# Mutating a minibinder against a DUF2703 domain from Chloroflexota

The surface covered by the binder had two neighbouring parts: a short helix on which phenylalanines sat among acidic side chains, and a stretch of loop that offered exposed backbone as well as side chains. It belonged to a DUF2703 domain-containing protein from Chloroflexota, and the sequence used may be one domain of that protein. All structures and binding effects described here were computed, and none was measured.

Target sequence: MEKIQFLFIEECPSTEQTWNDLLDCLNILGITIQPERIAIQDDFEAEFHCFQGSPSIKVDGVDLWKRDQAEFHMGYRSYTTPDGLSDRPTQEMLTDQLKLHL

Starting binder, 85 residues: SDIRELIKKTAKASPDDLKDVIEEFFETKLGAKVKSVDVVPFPDGIIVVPVKYIDKDGDNWKALITFVNEDGKLKMVRFRARFEN

The binder met this surface with a four-stranded sheet. Strands 3 and 4 presented K62, L64, R78, R80 and R82 to the target's helical residues F44, E45, E47 and F48 and to nearby D42. Strands 1 and 2, with their connecting loop, lay against the target's C50, K66, D68, A70 and F72, while the binder's P50 and K52 reached target F48. Each step mutated the running best and was compared with it.

## Step 1: N69R

The N69R mutation, on strand 3, made the modelled interaction stronger and was carried forward. Neither the asparagine nor the arginine touched the target steadily. Elsewhere, binder D44 gained a hydrogen bond to the backbone of target A70, and binder V48 came against target F72. Added positive charge may have suited this acidic target, but no direct contact explained the gain.

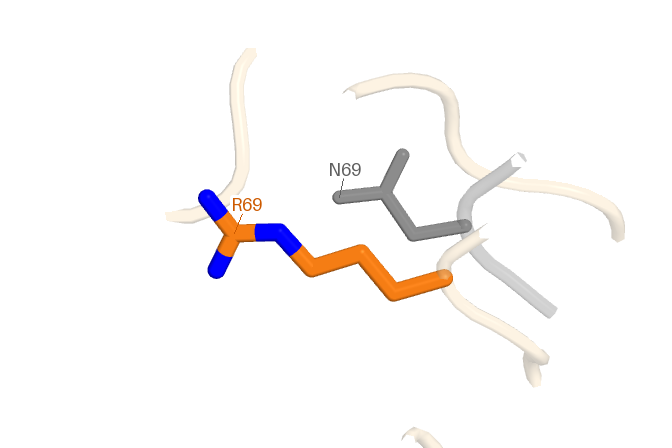
N69R, with the old side chain in gray and the new in orange; target residues, blue in the close-ups, are too distant to appear here. Only one of the repeated predictions is pictured each time, with dashes for its possible hydrogen bonds; the text goes by what most predictions agree on, which may be fewer bonds.

## Step 2: P43G

With P43G, in the loop after strand 1, computed binding went up, and the variant became the running best. Proline had rested against target D68, whereas glycine formed a backbone-to-backbone hydrogen bond with it. Binder F42 also reached D68, although binder D44 lost its bond to target A70. Glycine has the amide hydrogen that proline lacks, and more freedom to turn, which probably helped the backbones pair.

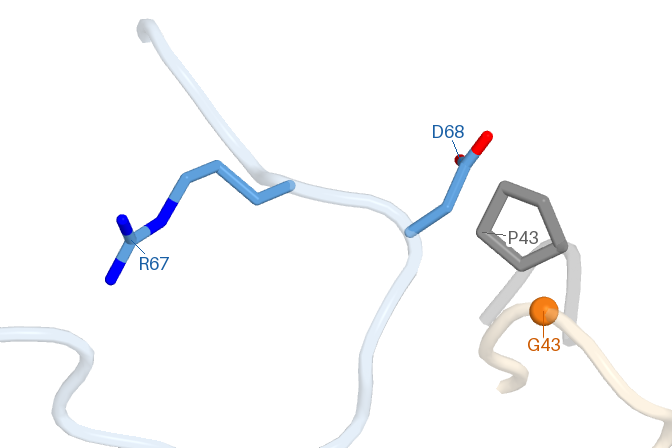
P43G beside target R67 and D68.

## Step 3: R82P

R82P, on strand 4, ranked far lower and was discarded. The arginine had formed salt bridges with target D42 and E45 and lain against target F44; the variant could not be placed on the target with confidence. Proline removes the charge and also disrupts strand hydrogen bonding, and either could have been responsible.

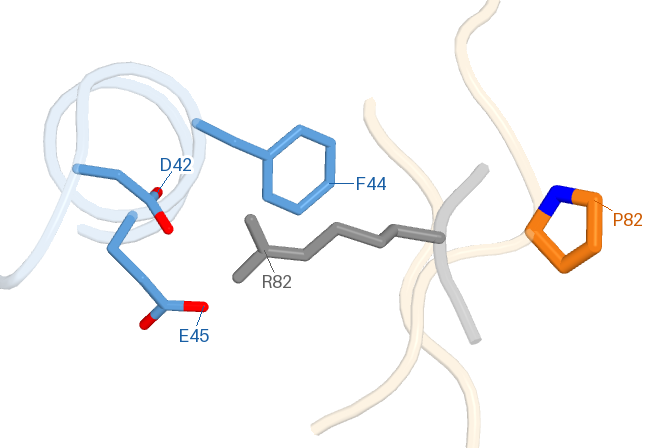
R82P overlaid on the earlier design's pose, with target D42, F44 and E45.

## Step 4: F42I

Computed binding fell sharply with F42I, so strand 1 kept its phenylalanine. The ring had touched target C50, K66, D68, A70 and F72, of which isoleucine retained only A70 and F72. The binder's G43 also lost its hydrogen bond, and its I46 and V48 lost packing contacts. A shorter, branched side chain apparently could not span the site as the flat ring had.

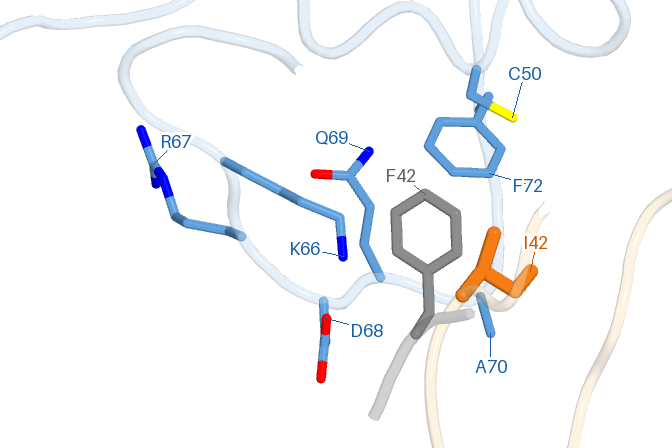
F42I among target C50, K66, R67, D68, Q69, A70 and F72.

## Step 5: I46T, K62L and R78K

Together, I46T, K62L and R78K left the modelled interaction about the same, and none was kept at this step. On strand 2, threonine touched target A70 as isoleucine had. On strand 3, leucine preserved the lysine's packing against target F44 and F48 but gave up its salt bridge to E45. At binder position 78, lysine maintained the bridge to target E47.

Binder D44 gained contacts along target D68 to A70, and binder E84 no longer sat near the like-charged target E45. Gains and losses may have cancelled.

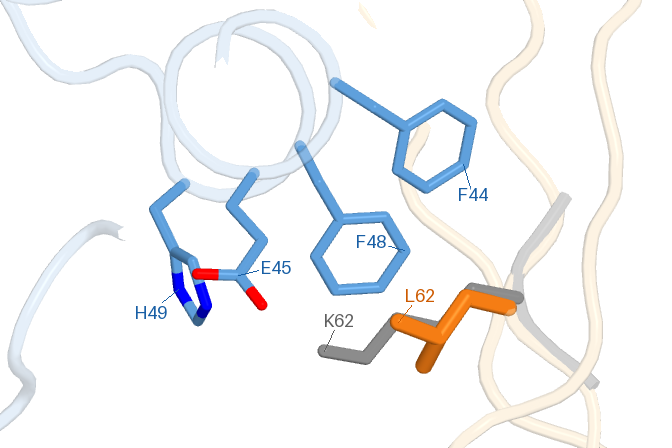
K62L with target F44, E45, F48 and H49.

## Step 6: R80A

R80A, on strand 4, made no appreciable difference to computed binding and was not adopted. The arginine had covered target F44 and paired with target E47. Alanine only grazed F44, and binder L64 lost contact with target F48. This salt bridge therefore seemed dispensable, perhaps because binder R78 still served the same glutamate.

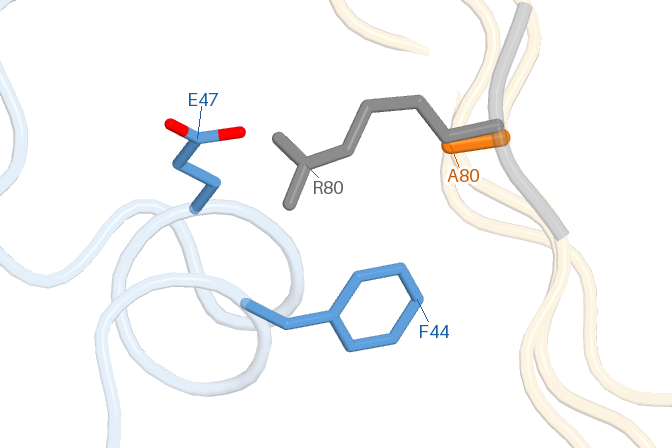
R80A near target F44 and E47.

## Step 7: R78G

The modelled interaction became much weaker with R78G, which was dropped. This strand 4 arginine had also paired with target E47, but without it no reliable binding arrangement emerged. Since lysine had been tolerated here in step 5, positive charge was the likely requirement, though glycine may also have loosened the strand.

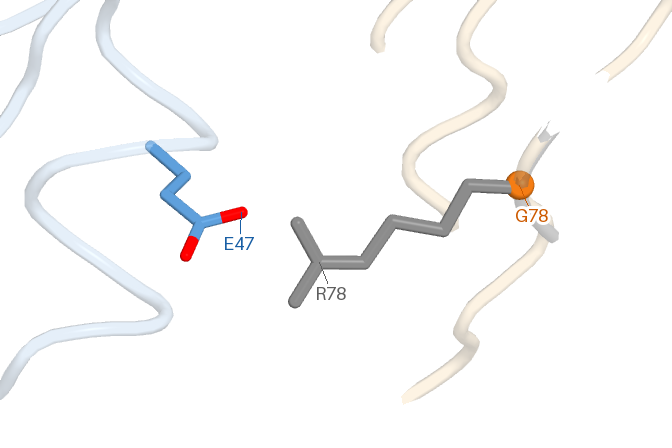
R78G overlaid on the earlier design's pose, with target E47.

## Step 8: K62D

K62D sent computed binding steeply down and was set aside. The lysine had lain across target F44 and F48 with its tip at E45; with aspartate, the binder's placement became uncertain. Leucine had been accepted in step 5, so the lost salt bridge was an unlikely explanation by itself. More plausibly, a short acid covered the rings poorly and repelled the glutamate.

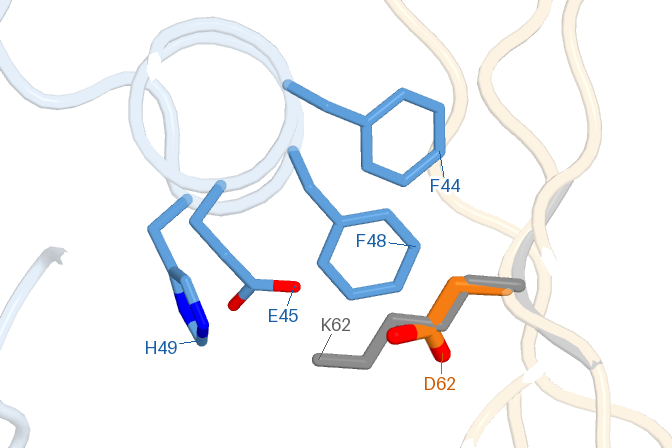
K62D overlaid on the earlier design's pose, with target F44, E45, F48 and H49.

## Step 9: V40L, I46E and E84R

The combination of V40L, I46E and E84R ranked far below the running best and went no further. Leucine on strand 1 still touched target C50, and glutamate on strand 2 still touched target A70. The loop residue E84 had been close to target E45, but arginine found no steady partner. Binder D44 regained its bond to target A70, while binder L64 left target F44.

These modest shifts did not explain so large a fall. A new acid at a nonpolar contact may have been costly, but no mutation was tested alone.

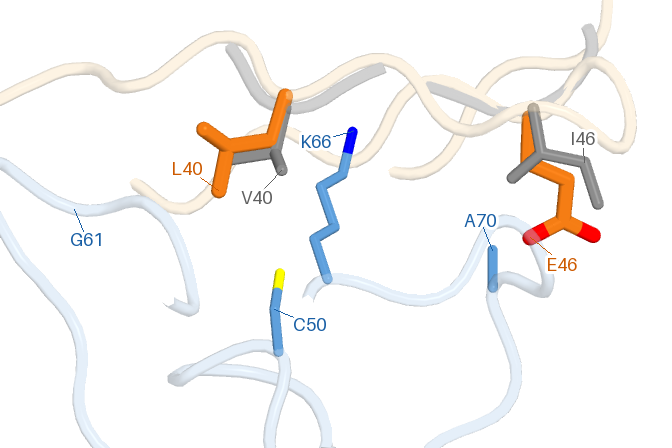
V40L and I46E with target C50, G61, K66 and A70.

## Step 10: V40N, P41V and I46T

Computed binding rose with V40N, P41V and I46T, and all three entered the running best. Each position kept its partner: N40 lay against target C50, the backbone of V41 bonded to target K66, and T46 touched target A70. Binder F42 lost contact with target D68, while binder D44 gained a backbone hydrogen bond to D68, packing against Q69 and a bond to the backbone of A70.

Valine suits a strand better than proline, which may have helped. However, the same D44 contacts had appeared in step 5 without a net gain, and the credit could not be assigned to any one mutation.

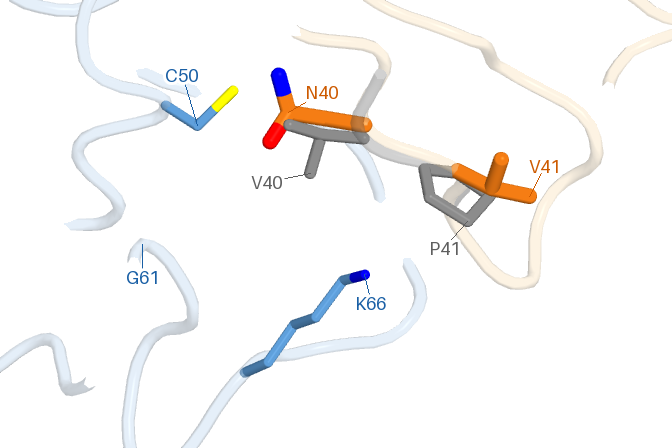
V40N and P41V with target C50, G61 and K66.

## Step 11: D44P, K62L and R82Y

A variant carrying D44P, K62L and R82Y ranked much lower and was rejected. It had no dependable position on the target, so new contacts could not be read. Proline removed a backbone amide hydrogen where the binder had bonded to the target loop, and tyrosine removed the charge facing target D42 and E45. Either seemed a likelier cause than the previously tolerated K62L, but their effects were not separated.

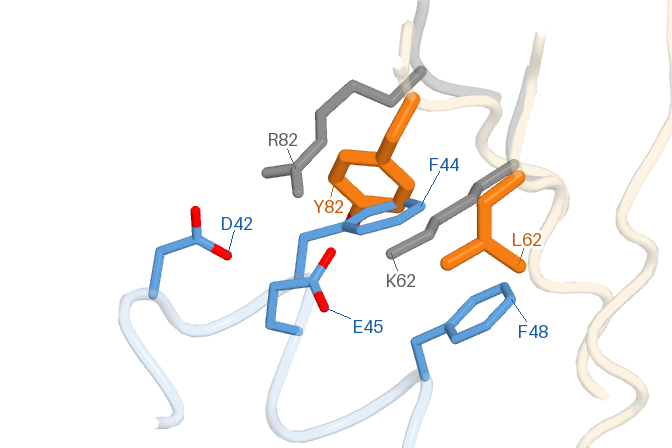
R82Y and K62L overlaid on the earlier design's pose, with target D42, F44, E45 and F48.

## Step 12: R82K

After R82K, computed binding was essentially unchanged, and the arginine stayed. Lysine reproduced its salt bridges to target D42 and E45 and its packing on target F44. Set beside the proline and tyrosine variants, this suggested that the site called for a long, positively charged side chain, with no special need for arginine.

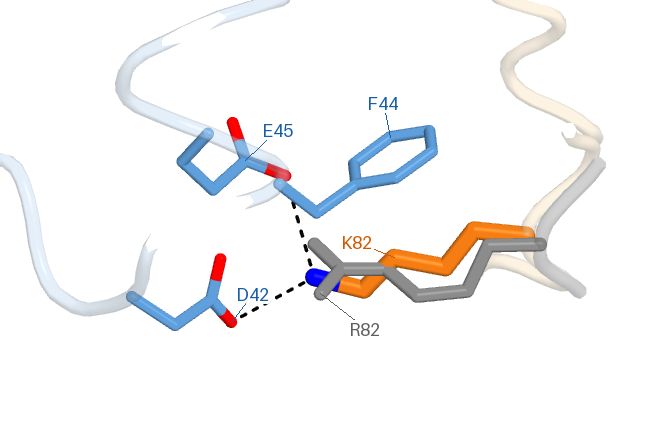
R82K with target D42, F44 and E45.

## Step 13: V48F

V48F, on strand 2, weakened the modelled interaction and was not retained. Valine had touched target C50 and F72, and phenylalanine extended that to A70. However, binder T46 lost its own contact with A70, and binder L64 lost target F44. The larger ring seemed to crowd its neighbours out of useful positions.

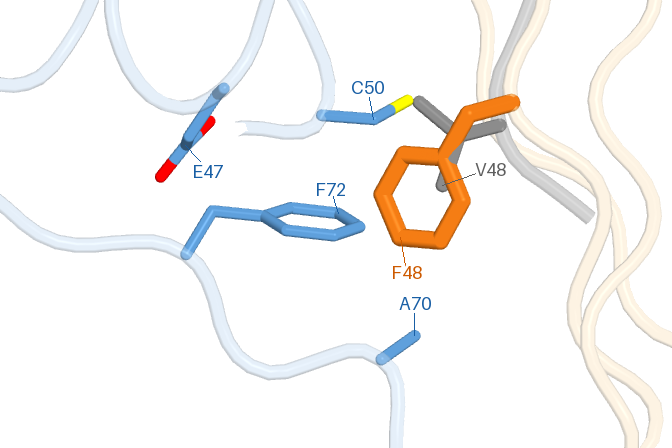
The binder's V48F with target E47, C50, A70 and F72.

## Step 14: F42L

With F42L the design ranked far lower, and the running best stood. Like isoleucine earlier, leucine kept target A70 and F72 but lost C50 and K66. The adjoining binder loop shifted too: G43 and D44 gave up their backbone bonds to target D68, and G43 bonded to Q69 instead. Hydrophobicity alone appeared insufficient at this position.

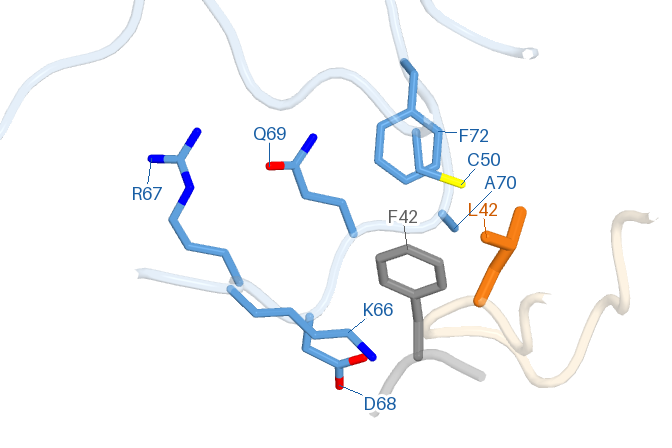
F42L among target C50, K66, R67, D68, Q69, A70 and F72.

## Step 15: K62L

On its own, K62L left computed binding about level and was not carried forward. Leucine again covered target F44 and F48 without the lysine's salt bridge to E45, and binder E84 was no longer close to that glutamate. The lysine's hydrocarbon stem thus seemed more important than its charge, although relief of the E84 repulsion may have offset the lost bridge.

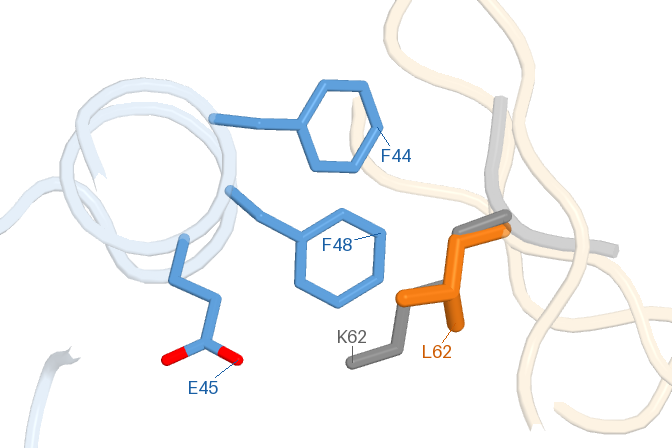
K62L with target F44, E45 and F48.

## Step 16: R78E

The charge reversal R78E greatly weakened the modelled interaction and was discarded. An acid replaced the salt-bridge partner of target E47, and the complex could no longer be modelled with confidence. Glutamate and glycine had now both fared badly where arginine and lysine served, supporting a need for positive charge here.

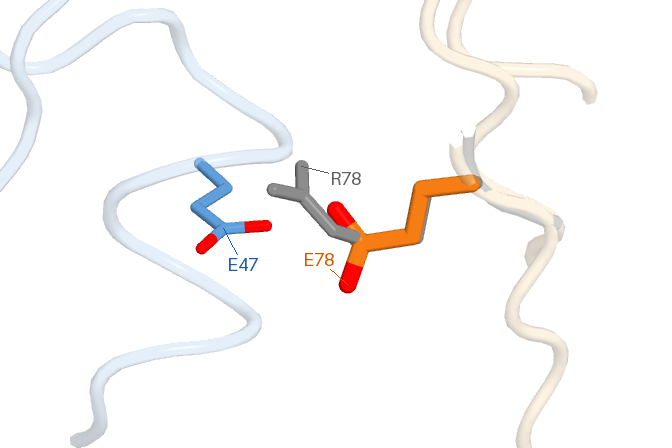
R78E overlaid on the earlier design's pose, with target E47.

## Step 17: F42Y

F42Y ranked about level with the running best, which kept phenylalanine. Tyrosine held on to target K66, A70 and F72, and exchanged C50 for D68. The C50 contact was therefore apparently expendable. What distinguished the aromatic residues from leucine and isoleucine was a flat ring that reached K66.

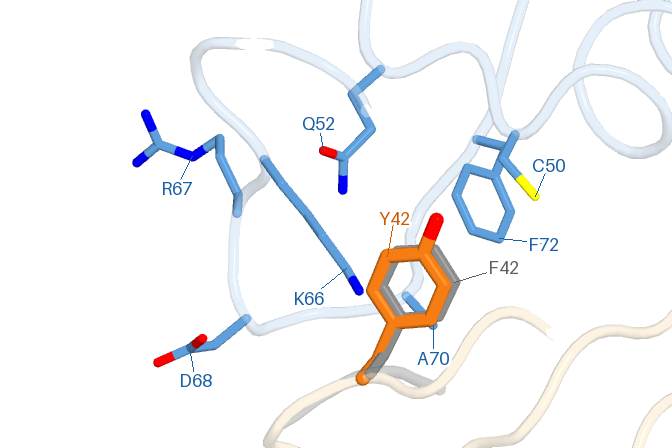
F42Y among target C50, Q52, K66, R67, D68, A70 and F72.

## Step 18: D44M

Computed binding held steady with D44M, and the mutation was not taken up. The binder's aspartate had touched target D68 and Q69 and hydrogen-bonded to the backbones of D68 and A70. Methionine made no lasting contact, while binder F42 regained D68. The aspartate's contacts, extensive as they looked, seemed to contribute little on balance.

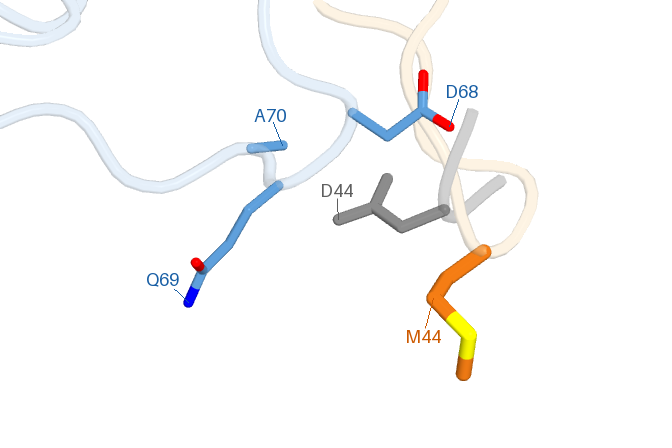
The binder's D44M near target D68, Q69 and A70.

## What the predictions favor

The best design overall came from step 10 and carried V40N, P41V, P43G, I46T and N69R. It ranked far higher than the starting binder, and its interface was predicted with confidence.

Final binder: SDIRELIKKTAKASPDDLKDVIEEFFETKLGAKVKSVDVNVFGDGTIVVPVKYIDKDGDNWKALITFVREDGKLKMVRFRARFEN

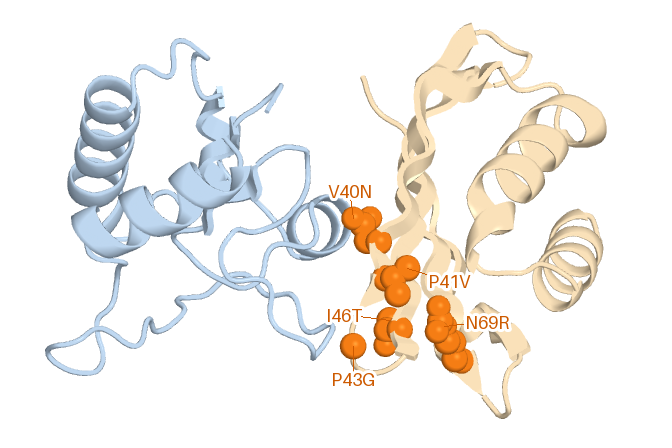
The final complex, with the target in pale blue, the binder in pale orange and the side chains changed from the start as orange spheres.

Against the target's loop, the predictions favored an aromatic ring at binder position 42, followed by a glycine able to bond to the backbone of target D68. Binder position 48 did better with compact valine than with phenylalanine. N40, V41 and T46 were favored as a set, and R69 helped without a steady contact.

Around the target's helix, they favored arginine or lysine at binder position 78, facing E47, and at position 82, facing D42 and E45. Binder position 62 appeared to need a side chain that could cover target F44 and F48, either lysine or leucine. The binder's R80 and D44 could each be replaced at little predicted cost.

The changes to avoid, on these predictions, were branched aliphatic residues at binder position 42, added bulk at 48, acids at 62 or 78, glycine at 78 and proline at 82.